Client: The target is UPF0201 protein Mzhil_2008 from Methanosarcinaceae, or possibly one domain of it.

Target sequence: MIDVEISAAVNPTENCSRIMDGIDNIFPQIEMELKKSAGAYNIIGHGKLNSLERMHDLLRKEKILDTARKELEKGQSSDGSYTCILINKQVATVGHINFPATEEPLGSIHLTIKAHSRKELESLFEWLAPHTRDGVPETELDISYVKE

Starting minibinder, 94 residues: SEERKKKKFVKQLQRQLKKYGAEISEEKAEKFYEAYEKDKDENNLVMQAIDEDDNLVLNYLGTEITFFKDGKTVKVGDEVGDSDLSLSALALLQ

Backbone model:
């Protein structure tokens, strides 16, 4: 069973609704909760495998499967059961996905994907961001492959 | 779409208020959303949040309304009360 978690900081100088819209552009099925902390806010949201379906489509539309695969693998835990990756918070507000190299100055969207096992997570990688050859996916799997 | 976002907001607001011992009709929740949409370009930074004490805080047209986690206590601005104040607070959403 795949669990999806997102979070993002909202600094006092930022517009909260725009950041929430940015997250909604990529994860429309995730309900977001705003939590106050130390004079600022954190957006937190949880979902299941289906909450990644829009991201799946965006990665193909924008032709960034290779980059996404590298980020997913780079963020993978040592036991292989989860991955943590960053998504550009400002670029999300215009409906696009960008993977920053490091945490941005005002913070990034944190995406965590947790699986029961390394094998389950790697099946998710094959569905979400398959390896490509010259920008073309070598395989294109149905979501059922991940065996929700 | 804007309609999807409104339905999502309304559903979440209704669920959150029930957790705190209050209820809001779909119609009033939609008016809350419409007020939010008018203000989001200016200073509507936080319309609905959970504070550090786990209370639900709403900001409606510049008025802060806190529903305490005890499910009984409500704060509107600086006034603290119970179910009668809760009704007054929800009337502001008219």
């Amino acid at each position: 069973m795949i669990d999806v978690e997102i979070s993002a900081a909202v600094n006092p100088t930022e517009n909260c609704s725009r950041i929430m819209d940015g997250i909604d552009n990529i994860f429309p099925q995730i309900e977001m909760e705003l939590k106050k902390s130390a004079g600022a806010y954190n957006i937190i949201g949880h979902g299941k495998l289906n909450s990644l379906e829009r991201m799946h489509d965006l990665l193909r539309k924008e032709k960034i499967l290779d980059t996404a695969r590298k980020e997913l693998e780079k963020g993978q835990s040592s036991d292989g059961s989860y991955t943590c990756i960053l998504i550009n918070k400002q670029v999300a507000t215009v409906g696009h996905i960008n993977f920053p190299a490091t945490e941005e100055p005002l913070g990034s969207i944190h995406l965590t994907i947790k699986a029961h096992s390394r094998k389950e997570l790697e099946s998710l990688f094959e569905w979400l961001a398959p390896h490509t050859r010259d920008g073309v996916p070598e395989t294109e799997l149905d979501i059922s492959y991940v065996k929700e | 779409s804007e309609e999807r976002k409104k339905k999502k907001f309304v559903k979440q607001l209704q669920r959150q208020l029930k957790k705190y011992g209050a209820e809001i009709s779909e119609e009033k929740a939609e008016k809350f959303y419409e007020a939010y949409e008018k203000d989001k370009d200016e200073n509507n930074l936080v319309m609905q949040a959970i504070d550090e004490d786990d209370n639900l805080v709403l900001n409606y047209l510049g008025t802060e309304i806190t529903f305490f986690k005890d499910g009984k206590t409500v704060k509107v601005g600086d006034e603290v009360g119970d179910s009668d104040l809760s009704l007054s607070a929800l009337a502001l959403l008219q």

What is the site like?

Consultant: It spans a target helix carrying S17, R18, D21, D24 and N25, a loop from F27 to M32, and a strand from E33 to S37, with Y41 nearby. All structures and outcomes here are computed predictions, not measurements.

Client: The first round changes the binder's D to M at position 51 and E to D at position 52. What happens?

Consultant: D51, in the binder's first strand, grazes target K36, while loop residue E52 rests on target S37 and hydrogen bonds to the A38 backbone. The pair ranks far lower than the start, which remains the incumbent, our best design so far. No reliable pose emerges, and neither substitution can be blamed alone.

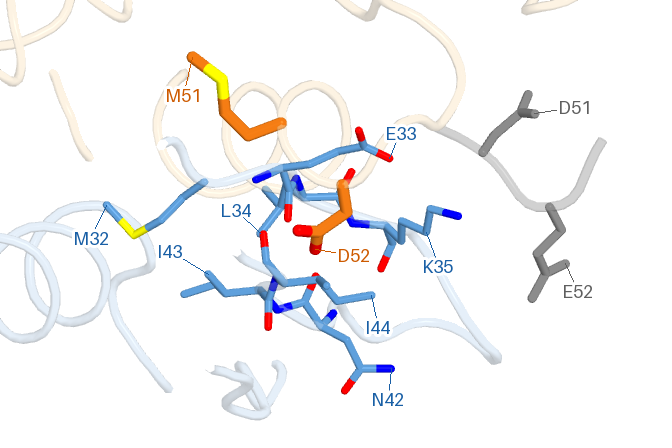
Positions 51 and 52, D to M and E to D, overlaid on the earlier pose near target M32 to K35, with old side chains gray, new ones orange and target residues blue. Here and below, any dashes link polar atoms that lie close in one sampled model; the text goes by what most predictions agree on, which may be fewer bonds.

Client: What about K to A at position 5?

Consultant: K5, in the binder's first helix, forms a salt bridge with target D21. Alanine ranks far lower. It makes no lasting contact, and binder R4 loses its hydrogen bond to the target's P28 backbone. This acidic patch probably favors a long, positive side chain.

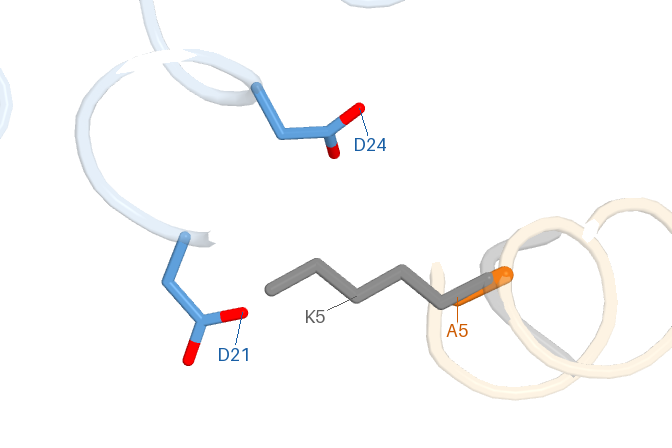
K to A at position 5, beside target D21 and D24.

Client: And K to R at position 8, with K to I at position 40?

Consultant: Binder K8 pairs with target D24 and hydrogen bonds to the P28 and I30 backbones. K40, in the second helix, lies against target S17 and pairs with D21. The variant ranks far lower, without a dependable pose. Arginine's bulk or the lost charge at 40 could be responsible.

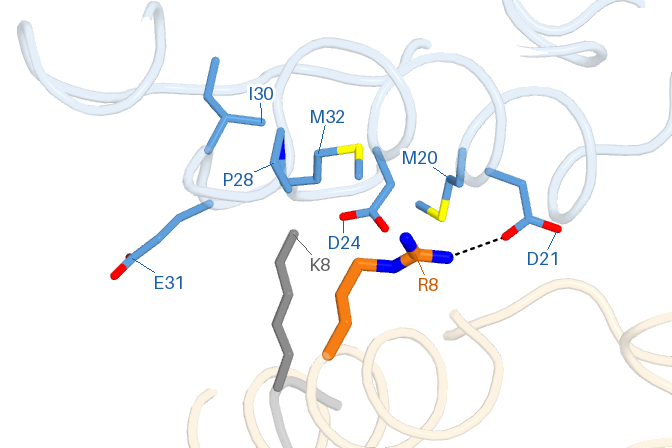
K to R at position 8, near target D24, P28 and I30.

Client: S to N at position 86?

Consultant: S86, in the binder's third helix, has no persistent target contact. The ranking is essentially unchanged, so serine stays. Asparagine also stays clear of the target.

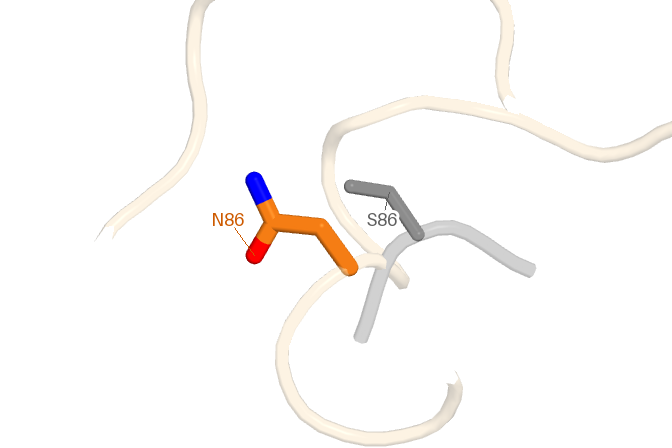
S to N at position 86, with no target residue close enough to draw.

Client: How about L to F at position 13 and L to I at position 93?

Consultant: Neither leucine, in the binder's first helix and end loop respectively, holds a target contact. This design ranks higher and becomes the incumbent. The new residues make no stable target contacts either, so the interface doesn't explain the gain. Better internal packing is one possibility.

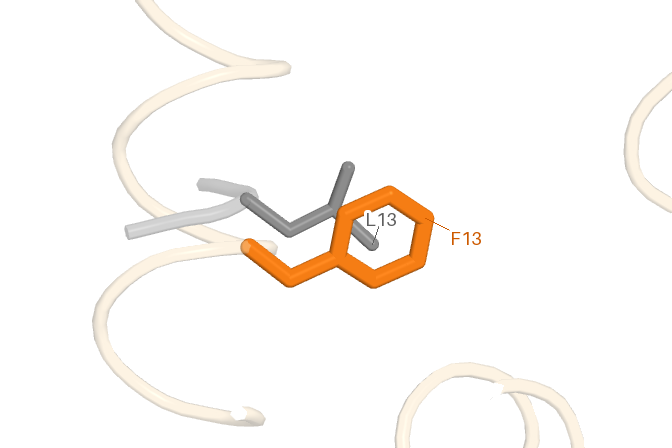
L to F at position 13, with no target residue within drawing range.

Client: Q to L at position 12?

Consultant: Q12, in the binder's first helix, leans on target E31 and hydrogen bonds to the M32 backbone. With leucine, the design ranks lower. The E31 contact survives, but leucine has no polar group for the hydrogen bond, which likely explains the drop.

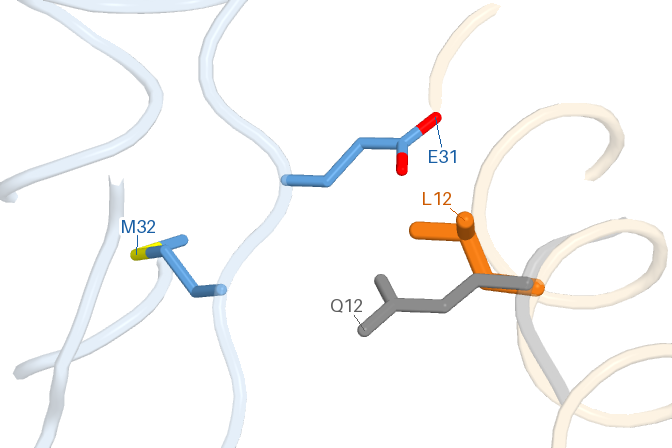
Q to L at position 12, beside target E31 and M32.

Client: Suppose we take I to Y at position 50 and E to F at position 52.

Consultant: Binder I50 pairs backbone to backbone with target L34 and K36 and touches K35. E52 extends that pairing at K36 and hydrogen bonds to S37 and A38. Together the substitutions rank far lower, leaving no trustworthy pose. The added rings may disrupt the strand pairing.

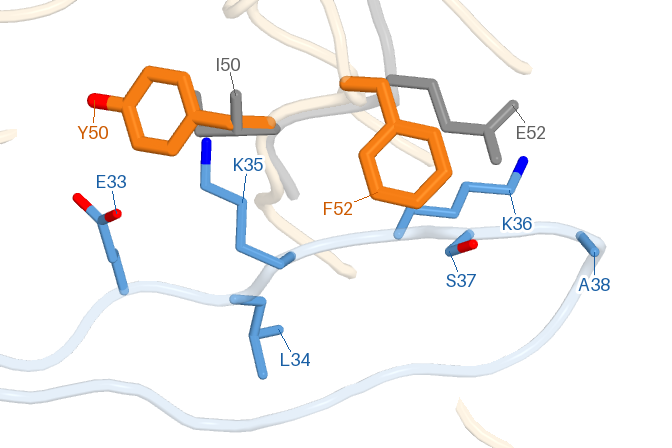
I to Y at position 50 and E to F at position 52, along target E33 to A38.

Client: K to H at position 5, plus K to L at position 8?

Consultant: In the incumbent, K5 hydrogen bonds to target N25, and K8 holds target D24 and the loop from P28 to E31. The result ranks far lower. The pose shifts, putting H5 against target R18 and D21, and L8 against M20, D24 and M32. Those contacts apparently cannot make up for two lost positive charges.

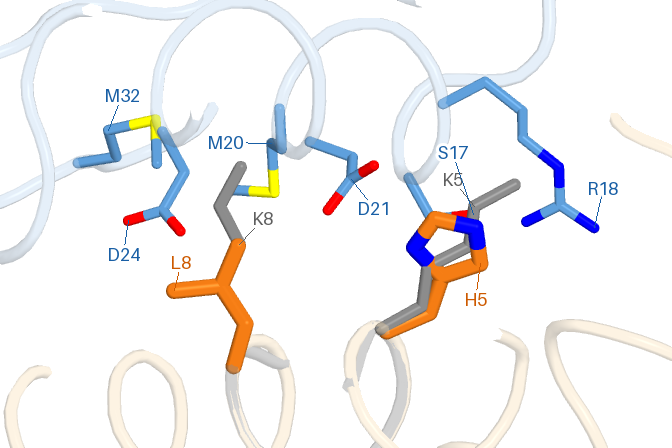
K to H at position 5 and K to L at position 8, with the old binder overlaid on the new pose near target D21, D24 and M32.

Client: What does A to Y at position 49 do?

Consultant: A49, in the binder's first strand, touches target L34. Tyrosine ranks higher, giving a new incumbent. Its ring reaches target L34, K36 and Y41, probably covering nonpolar surface that alanine leaves open.

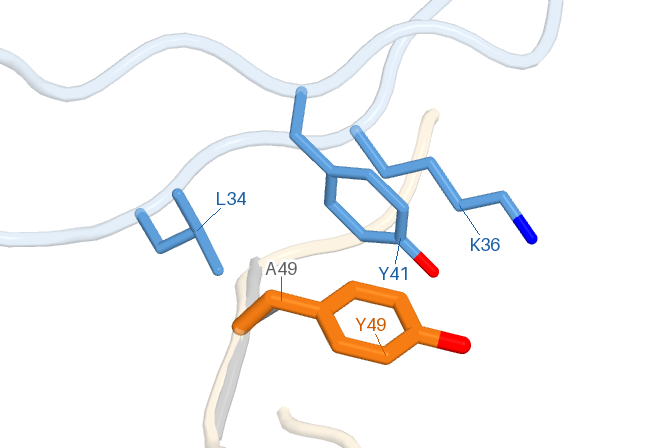
A to Y at position 49, with target L34, K36 and Y41.

Client: K to R at both position 8 and position 40?

Consultant: Binder K8 grips target D24 and the adjoining loop, while K40 lies across S17, R18 and D21. Although both charges are kept, the design ranks far lower. The salt bridges persist, but R8 loses target I30 and E31, and R40 trades R18 for N15. That suggests shape matters as well as charge.

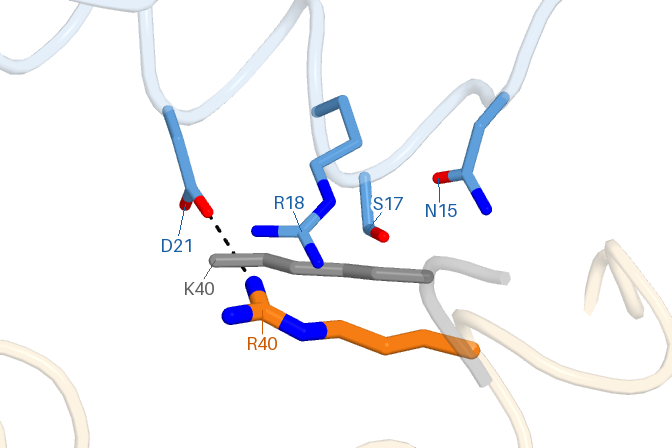
K to R at position 40, near target N15, S17, R18 and D21.

Client: R to H at position 4, with D to E at position 41?

Consultant: Binder R4, in the first helix, forms a salt bridge with target D24, and binder loop residue D41 forms one with target R18. This combination ranks lower. H4 only brushes target P28, and E41 hardly reaches R18. Either missing bridge could account for it.

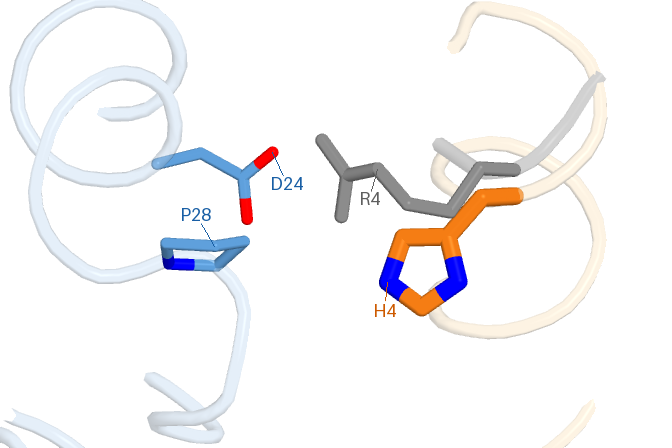
R to H at position 4, near target D24 and P28.

Client: K to E at position 5?

Consultant: Binder K5 donates a hydrogen bond to target N25. Glutamate ranks far lower. It sits near target D21 and D24, which likely repel it, and the salt bridges from binder R4 and D41 disappear too.

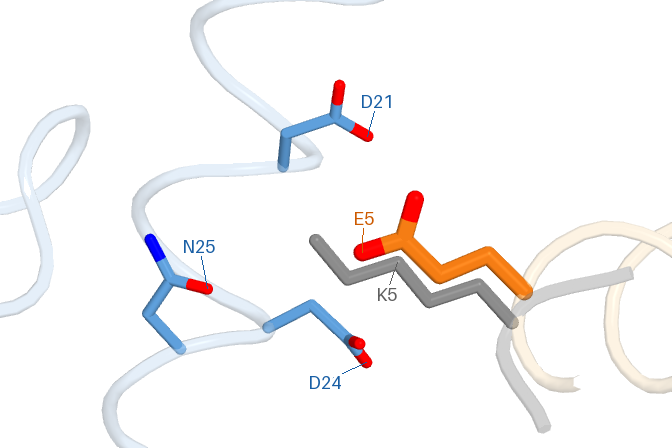
K to E at position 5, beside target D21, D24 and N25.

Client: And K to E at position 5 together with E to I at position 52?

Consultant: Besides K5's bond to target N25, this involves E52's contacts with target K36, S37 and A38. It ranks far lower than the incumbent, and the pose is uncertain. Glutamate at 5 is costly by itself, so this says little about isoleucine.

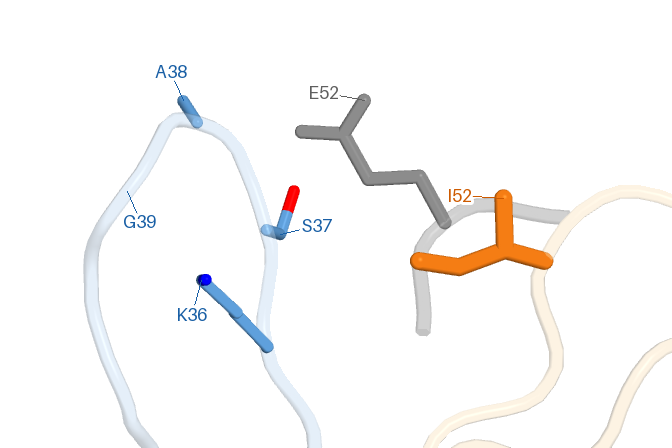
E to I at position 52, overlaid on the earlier pose near target K36 to G39.

Client: D to Y at position 41 and D to E at position 51?

Consultant: Binder D41 pairs with target R18, and D51 just skims target K36. The ranking falls far lower, with no convincing pose. Losing the charge opposite R18 is a plausible cause, but position 51 may contribute.

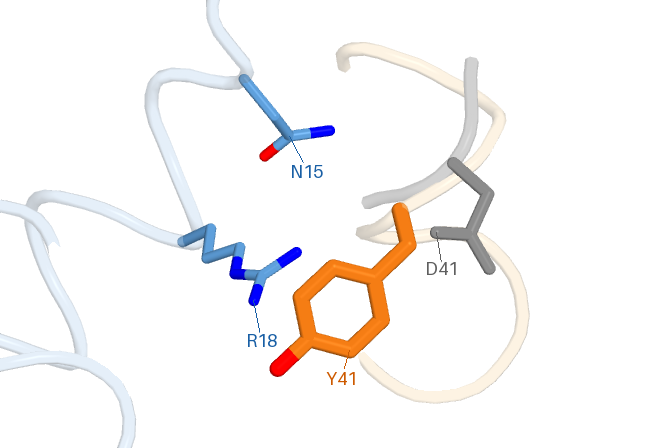
D to Y at position 41, near target N15 and R18.

Client: K to R at position 8, with K to F at position 40?

Consultant: These binder lysines bridge to target D24 and D21 respectively, and K8 also bonds to the loop backbone. The variant ranks far lower. R8 keeps only D24, and F40 has no sustained contact. Both losses may matter, since no round separates the two positions.

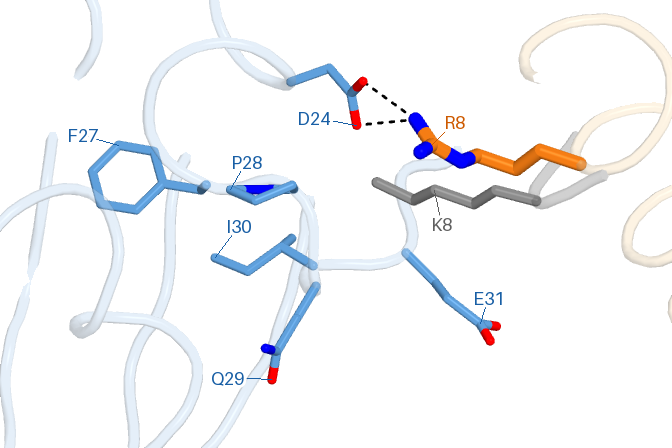
K to R at position 8, near target D24 and F27 to E31.

Client: Y to S at position 36 and Q to K at position 48?

Consultant: Binder Y36, in the second helix, rests on target S17, and Q48, in the first strand, grazes target L34. The pair ranks higher and takes over as incumbent. S36 only brushes S17, and K48 lightly touches target E33 and L34. Elsewhere, binder K5 settles against target D21, while Q16 and I50 engage E33. The binder may seat better, though neither substitution earns the credit alone.

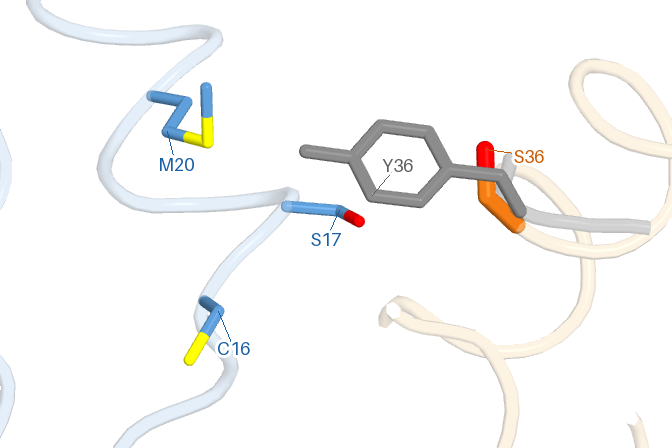
Y to S at position 36, near target C16, S17 and M20.

Client: Which design is best overall?

Consultant: That one. It ranks far higher than the start, has a confidently predicted interface, and carries F13, S36, K48, Y49 and I93.

Its sequence: SEERKKKKFVKQFQRQLKKYGAEISEEKAEKFYEASEKDKDENNLVMKYIDEDDNLVLNYLGTEITFFKDGKTVKVGDEVGDSDLSLSALALIQ

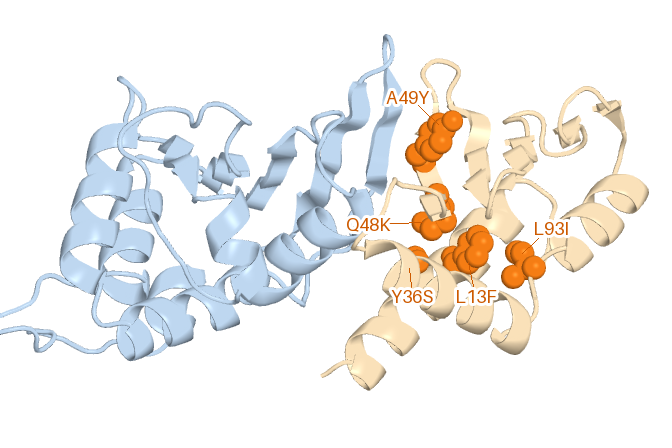
The final complex, with the target pale blue, the binder pale orange and side chains that differ from the start as orange spheres.

Client: So what does this target want from a binder?

Consultant: The predictions favor positive side chains facing target D21 and D24: arginine at binder position 4 and lysines at 5, 8 and 40. They favor glutamine at 12 for the target's M32 backbone, and aspartate at 41 opposite target R18. Along the target's strand, they favor tyrosine at 49 over L34, K36 and Y41, with binder I50 and E52 maintaining the backbone pairing. Support for positions 5, 12 and 49 comes from single substitutions, while the rest relies on paired ones.

They argue against alanine or an acid at 5, leucine at 12, replacing the lysines at 8 and 40 together, even with arginines, and putting aromatic rings at both 50 and 52.